Interviewer: How does a nanobody grip a surface where greasy helical side chains lie among charges and exposed backbone? That is the problem at this site on an ArsR-family transcriptional regulator from Methanomicrobiales.

The target is: MTDKIRGDAKSYGLPPEIESSLQKSGGIDGIVSKMPDEDTIGQICTLHHVLSDQNRMKILLMLSKQQLCVCVIRTVLDIADSKLSYHLSVLKENGLIFGEQQGNWIIYSLTDKGRALLP

The starting nanobody is: QLQLVESGGGLVQAGGSLRLSCTASGRLYIMGWFRQGPGKEREFVARIGLLLGNTYYADSVKGRFTISRDNAKNTLYLQMNSLKSEDTAVYYCAALGWNDRGYLEDASSWGKGTRVTVSS

Predicted complex (target, then binder):
């Protein structure tokens, strides 16, 4: 919508400050061309959705301090094993954590990608 | 995929400074620097997350090197101060896109490298 507004009567146009900024940045086409593509936008949304769960956020915050075995994570969260397994799989599938077998334990660590989402 | 072009390498005396640049195309999530000294494996130097601006440094460069970015130019910088002979290496720019996995060292997008030589 490109409406102008002036006086007491509504007209079509942009506020001068906005119009000036747009012309310097290549107009509406310039804005669109600088946006990420749809796949990138979708991935940004997916990662933020992953972070919206309190248990997954707690896992990431614990792992930001040190790597941990699943046994410690389970103890802190105190949730059903099936729920913990689900959250770990979601984090792992999105590349935010990494799990490695060490003897009888699975040791989880925060990846570079996961750390970049935390302050 | 992503195209990364490093510049700014050269010869510098110990104690001196140098600033590396990496110009990127595309939409990036993390950018960073690795280096490979003579006869050594490639090692992490520094990275910056592009959403929050958080930075991480290898212990060997902490306090001496500063990573930064110019979002308008999509350019990554590495300011290297108090250079030592141990800093002699080819420096590589690397980047993760939003769909990439895990760790910057596993990135599919790397520059060709820029050589830094620190003379005593």
């Amino acid at each position: 919508m490109t409406d102008k507004i002036r006086g007491d009567a509504k007209s079509y146009g942009l506020p001068p400050e906005i119009e000036s900024s747009l012309q310097k940045s290549g107009g509406i086409d310039g804005i669109v061309s600088k946006m990420p593509d749809e796949d990138t936008i979708g991935q940004i949304c997916t990662l933020h959705h992953v972070l919206s769960d309190q248990n997954r956020m707690k896992i990431l915050l614990m792992l930001s301090k040190q790597q941990l075995c699943v046994c410690v994570i389970r103890t802190v969260l105190d949730i059903a094993d099936s729920k913990l397994s689900y959250h770990l799989s979601v984090l792992k599938e999105n590349g935010l954590i990494f799990g490695e077998q060490q003897g009888n334990w699975i040791i989880y660590s925060l990846t570079d990608k996961g750390r970049a989402l935390l302050p | 995929q992503l195209q990364l072009v490093e510049s700014g390498g050269g010869l510098v005396q110990a104690g001196g400074s140098l600033r590396l640049s990496c110009t990127a195309s595309g939409r990036l999530y993390i950018m960073g620097w690795f280096r490979q000294g003579p006869g050594k494996e490639r090692e992490f130097v520094a990275r910056i997350g592009l959403l929050l601006g958080n930075t991480y440094y290898a212990d060997s460069v902490k306090g001496r090197f500063t990573i930064s970015r110019d979002n308008a130019k999509n350019t990554l910088y590495l300011q290297m101060n108090s250079l030592k002979s141990e800093d002699t290496a080819v420096y590589y720019c690397a980047a993760l896109g939003w769909n990439d996995r895990g760790y910057l060292e596993d990135a599919s997008s790397w520059g060709k490298g820029t050589r830094v030589t620190v003379s005593s």

Designer: It has to cover the nonpolar patches without leaving buried polar groups unpaired. All the structures and binding outcomes we discuss are computed, not measured. Numbering runs sequentially along each chain and follows no antibody scheme.

Interviewer: With the starting design as the running best, what does I30K do?

Designer: It is predicted to bind far worse. The binder's Ile30 rests against the target's Asp112 and Ala116, on a helix near the C-terminus, while the mutant has no reliable placement. Lysine could in principle pair with the aspartate, but burying its charge probably costs too much.

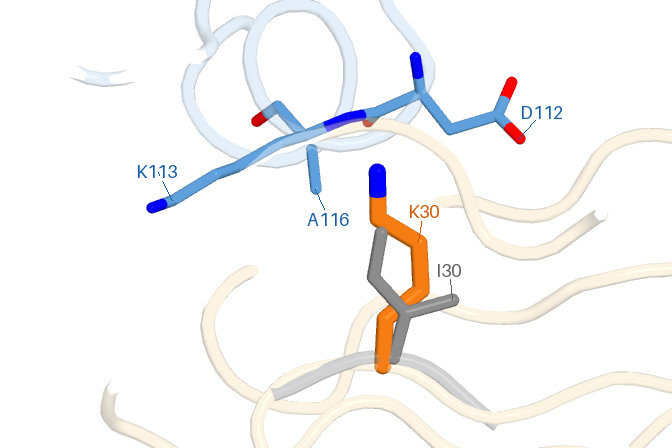
I30K is overlaid on the earlier pose, with the old side chain gray, the new one orange, and target Asp112, Lys113 and Ala116 blue. Here and below, any dashes link polar atoms that lie close in one sampled model; the text follows the consensus of the predictions, so the two can differ.

Interviewer: What about Y56D?

Designer: The modelled interface deteriorates sharply. The binder's Tyr56 lies against the target's Arg115, and with aspartate no convincing complex emerges. I infer that a broad ring suits this arginine better than a short side chain of opposite charge.

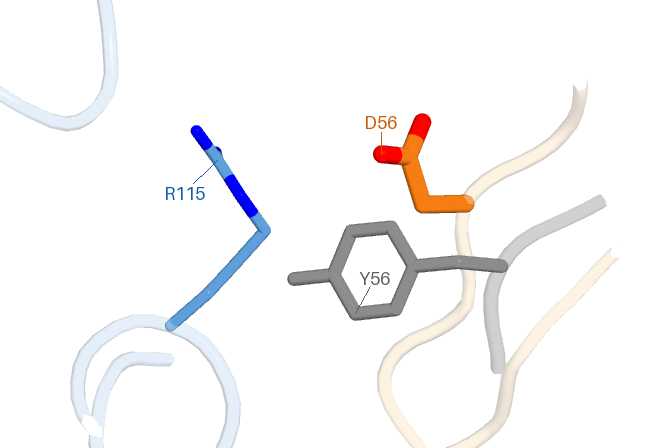
Y56D is shown beside target Arg115.

Interviewer: And N54S+Y103H?

Designer: That pair is expected to hurt badly. The binder's Asn54 hydrogen-bonds to the target backbone at Arg115 and Leu118, while its Tyr103 touches the target's Phe98 and Thr111 and hydrogen-bonds to Ser109. The smaller replacements may fall short of those partners, but the mutant's pose is uncertain and neither can be blamed alone.

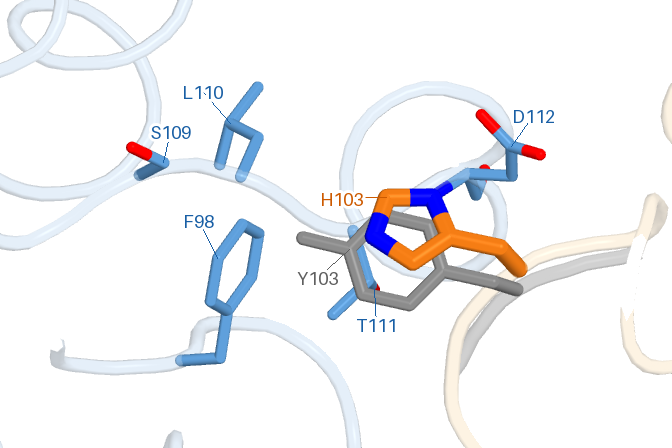
Y103H is shown with target Phe98, Ser109, Leu110, Thr111 and Asp112.

Interviewer: How does W98L fare?

Designer: Predicted binding is much worse. The binder's Trp98 spreads across Thr40, Gln43, Ile44 and Leu47 on another target helix. The leucine mutant cannot be placed with confidence, which suggests that a smaller hydrophobic group cannot stand in for the wide indole ring.

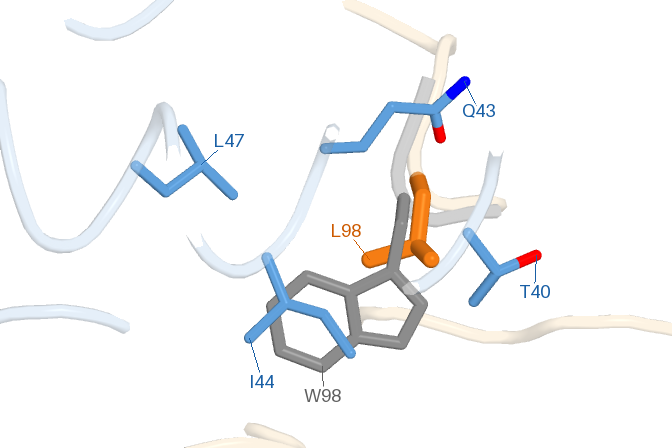
W98L is shown against target Thr40, Gln43, Ile44 and Leu47.

Interviewer: What happens with I30A?

Designer: It is expected to hurt greatly. Isoleucine's contacts with the target's Asp112 and Ala116 give way to an ill-defined complex. Alanine brings no charge, so lost nonpolar bulk seems enough to cause trouble here.

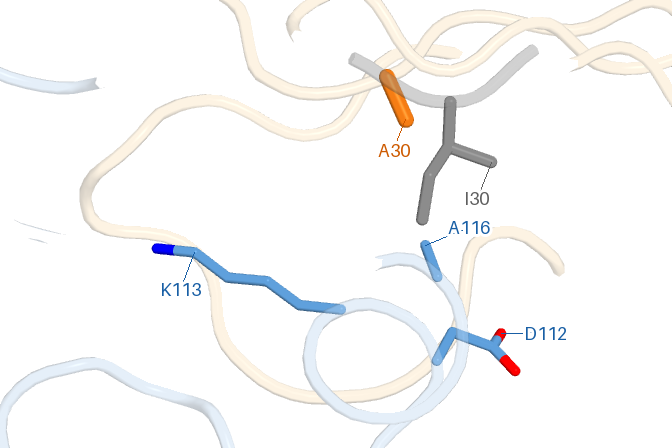
I30A appears with target Asp112, Lys113 and Ala116.

Interviewer: And W98M?

Designer: This mutant is predicted to bind worse. It has no dependable pose to compare with tryptophan's packing along the target helix bearing Ile44 and Leu47. Methionine is long and adaptable, but presumably a poor substitute for a rigid, flat surface.

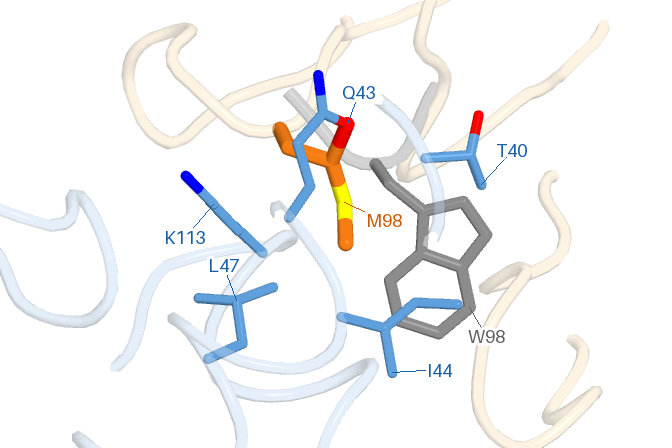
W98M appears with target Thr40, Gln43, Ile44, Leu47 and Lys113.

Interviewer: What comes of Y103G?

Designer: The modelled interface deteriorates severely. Glycine removes the ring that meets the target's Phe98 and Thr111 and the hydroxyl that reaches Ser109, and the docking becomes uncertain. This single replacement suggests Tyr103 matters in its own right, though glycine may also loosen the binder's loop.

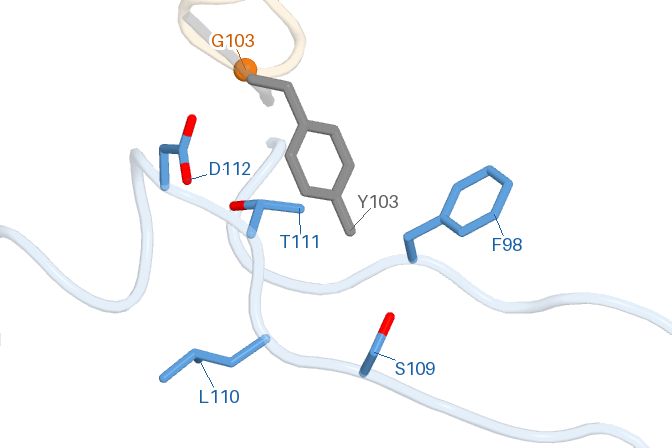
Y103G is overlaid on the earlier pose, near target Phe98, Ser109, Leu110, Thr111 and Asp112.

Interviewer: What does I30W give?

Designer: Far worse predicted binding, so the starting design remains the running best. Isoleucine fits against the target's Asp112 and Ala116, whereas tryptophan yields no trustworthy arrangement. Taken with lysine and alanine, that points to a snug space for a medium-sized nonpolar residue.

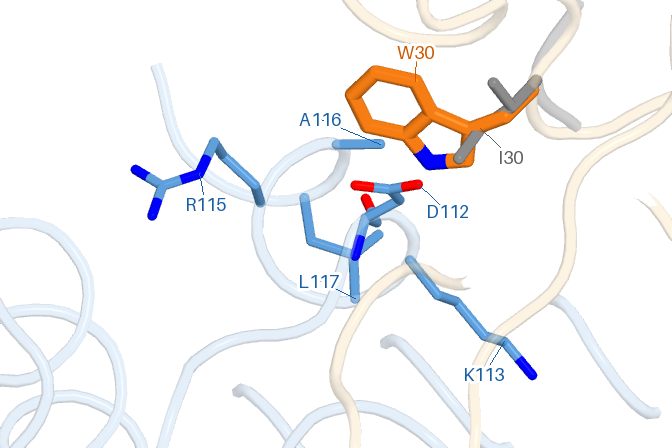
I30W is overlaid on the earlier pose, near target Asp112, Lys113, Arg115, Ala116 and Leu117.

Interviewer: How about R27Y+R101K?

Designer: The modelled interface improves, and this becomes the running best. The binder's Arg27 touches only the target's Pro36. Tyr27 keeps that contact, adds Met35 and hydrogen-bonds to the backbone of Lys34. The binder's Arg101 has no steady partner, while Lys101 meets the target's Gly95 and hydrogen-bonds to the backbone of Glu93. Either replacement could account for the gain.

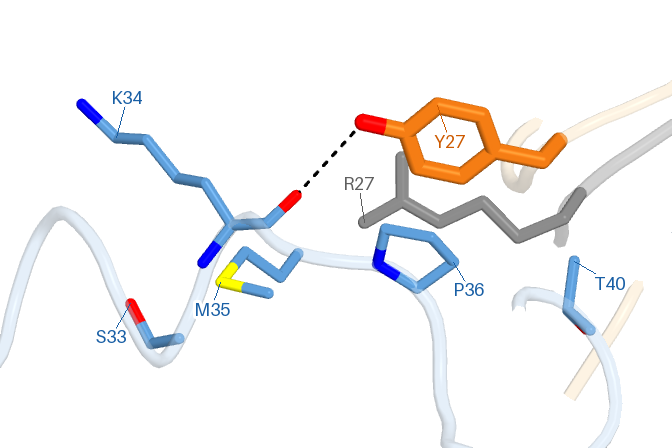
R27Y is shown with target Ser33, Lys34, Met35, Pro36 and Thr40.

Interviewer: What does I30A do in that background?

Designer: It is again predicted to bind far worse. Without Ile30 against the target's Asp112 and Ala116, the nanobody has no well-defined position. The gains elsewhere apparently cannot cover for that packing.

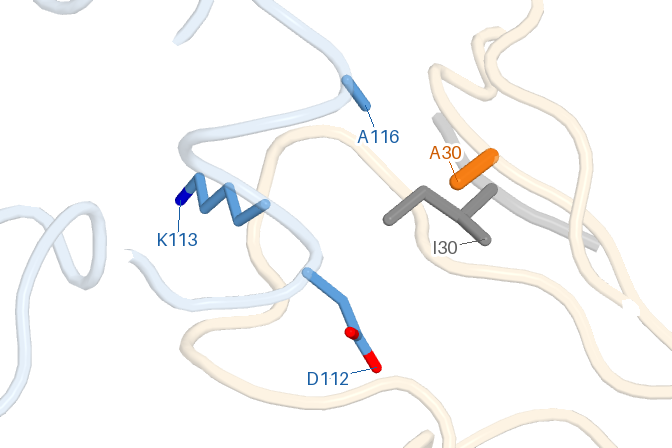
I30A is drawn beside target Asp112, Lys113 and Ala116.

Interviewer: And N54I+N99D?

Designer: Together they are expected to hurt a great deal. In the running best, Asn54 touches the target's Ala116 and bonds to the backbone of Arg115 and Leu118, while the binder's Asn99 leans on the target's Gln43. Isoleucine's side chain cannot hydrogen-bond, and aspartate adds a charge, but with paired replacements and no credible pose the cause stays open.

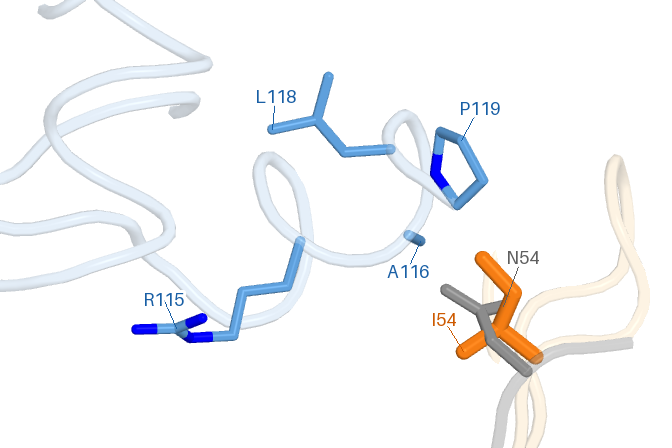
N54I is drawn with target Arg115, Ala116, Leu118 and Pro119.

Interviewer: What about Y29L?

Designer: It is predicted to bind better and is carried forward. The binder's Tyr29 contacts the target's Leu47, Lys113, Ala116 and Leu117 and hydrogen-bonds to the Lys113 backbone. Leu29 gives up that bond and Leu47 but keeps the rest. Elsewhere, the binder's Trp98 gains contact with Leu117, while its Asn54 and Gly102 lose bonds to the target backbone at Leu118 and Gly95, respectively. Perhaps leucine lets the neighboring nonpolar groups settle together, but the contacts alone do not explain the gain.

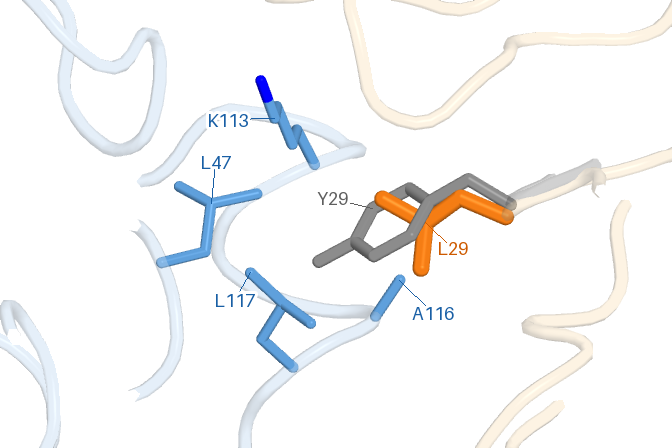
Y29L is shown among target Leu47, Lys113, Ala116 and Leu117.

Interviewer: How does L52F compare?

Designer: It is expected to help, and it joins the running best. Just before this replacement, the binder's Leu52 touches Leu118 and Pro119 at the target's C-terminus, and Phe52 covers Leu117 as well. The wider nonpolar contact plausibly outweighs the loss of the bond from the binder's Asn54 to the target's Arg115 backbone.

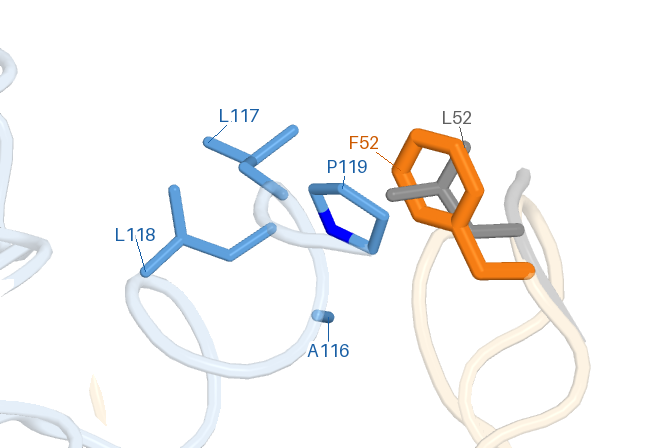
L52F is shown against target Ala116, Leu117, Leu118 and Pro119.

Interviewer: And Y27R?

Designer: The modelled interface deteriorates, so Tyr27 stays. Arginine still reaches the target's Pro36 but lacks the hydrogen bond to the Lys34 backbone. Because the binder keeps Lys101, this mutant isolates a benefit of tyrosine, probably owed in part to that bond.

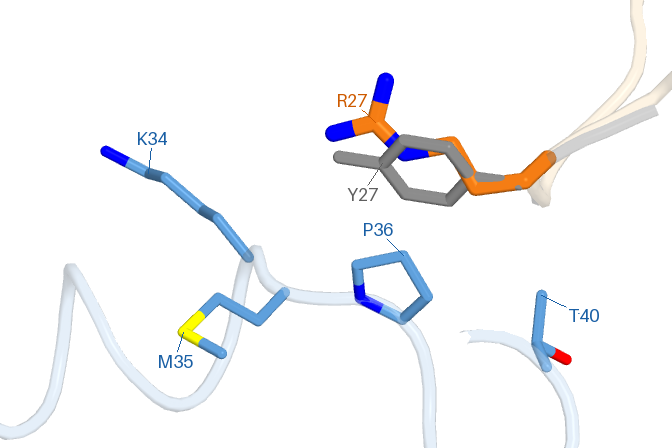
Y27R appears with target Lys34, Met35, Pro36 and Thr40.

Interviewer: What happens with F52I+W98V?

Designer: This mutant is predicted to bind far worse. Ile52 keeps phenylalanine's target partners, Leu117, Leu118 and Pro119. Val98 retains the target's Gln43 and Leu47 and a backbone bond to Lys113, but loses tryptophan's reach to Ile44, His48 and Leu117. The binder's Tyr27 also shifts from the target's Pro36 to Ile44, and its Asn54 regains the bond to Arg115. Valine looks the likelier cause, given the other mutants at that position, but isoleucine may contribute.

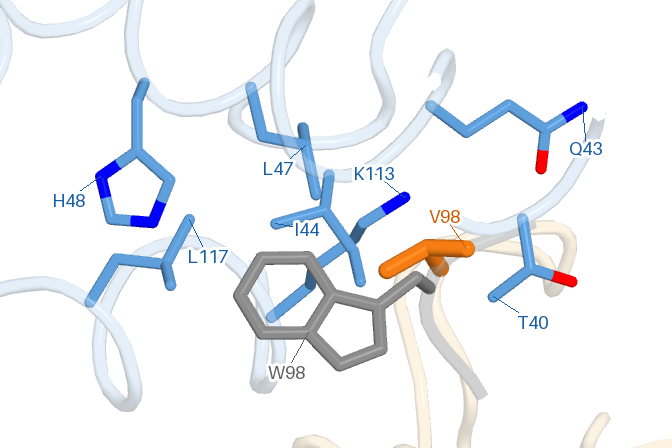
W98V appears with target Thr40, Gln43, Ile44, Leu47, His48, Lys113 and Leu117.

Interviewer: And Y27R+W98P?

Designer: The modelled interface deteriorates greatly. Arg27 meets the target's Ile44 in place of tyrosine's partners, Lys34 and Pro36. Pro98 keeps the backbone bond to the target's Lys113 but packs only against Ile44, giving up Gln43, Leu47, His48 and Leu117. Both replacements probably cost something.

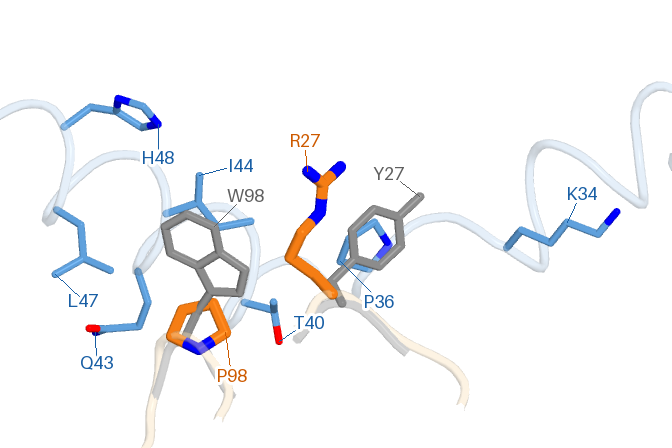
Y27R+W98P is shown with target Lys34, Pro36, Thr40, Gln43, Ile44, Leu47 and His48.

Interviewer: Which design comes out best overall?

Designer: The one carrying R27Y+Y29L+L52F+R101K. It is predicted to bind far better than the start, with a confidently modelled interface.

Its sequence is: QLQLVESGGGLVQAGGSLRLSCTASGYLLIMGWFRQGPGKEREFVARIGLLFGNTYYADSVKGRFTISRDNAKNTLYLQMNSLKSEDTAVYYCAALGWNDKGYLEDASSWGKGTRVTVSS

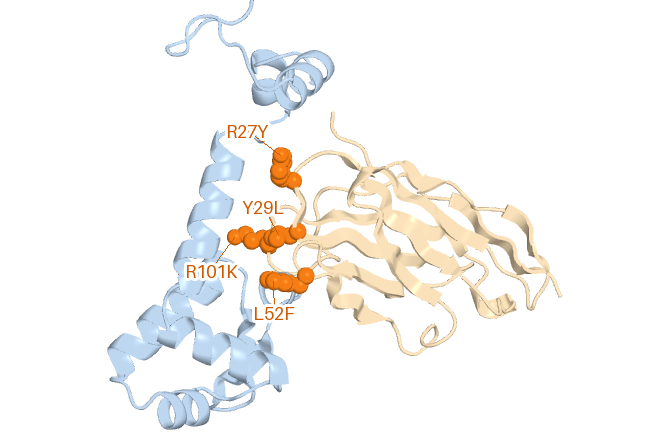
The final complex shows the target in pale blue and the binder in pale orange, with side chains that differ from the start as orange spheres.

Interviewer: So what does this target want from a binder?

Designer: The predictions favor broad aromatic side chains around a closely fitted center. On the binder, Trp98 spans the target's Gln43, Ile44, Leu47, His48 and Leu117, and Phe52 covers the target's Leu117 through Pro119. Tyrosines suit binder position 27, by the target's Lys34 and Pro36, position 56, against its Arg115, and position 103, over its Phe98 and Thr111. Medium-sized aliphatic residues are favored against the target helix that begins at Asp112, namely the binder's Leu29 and Ile30.

The modelled polar contacts include a salt bridge from the binder's Arg47 to the target's Asp112, and bonds from the binder's backbone at Asp100, Gly102 and Leu104 to the target's Thr111 through Lys113. No mutant tests those positions. The binder's Asn54 and Lys101 never change alone and show no steady contact in the final complex, so their value is unsettled.

The predictions argue against smaller side chains at binder position 98, a charged, tiny or bulky residue at 30, arginine at 27, aspartate at 56 and glycine at 103. Even beside a charged target residue, they favor keeping good packing over trading it for an opposite charge.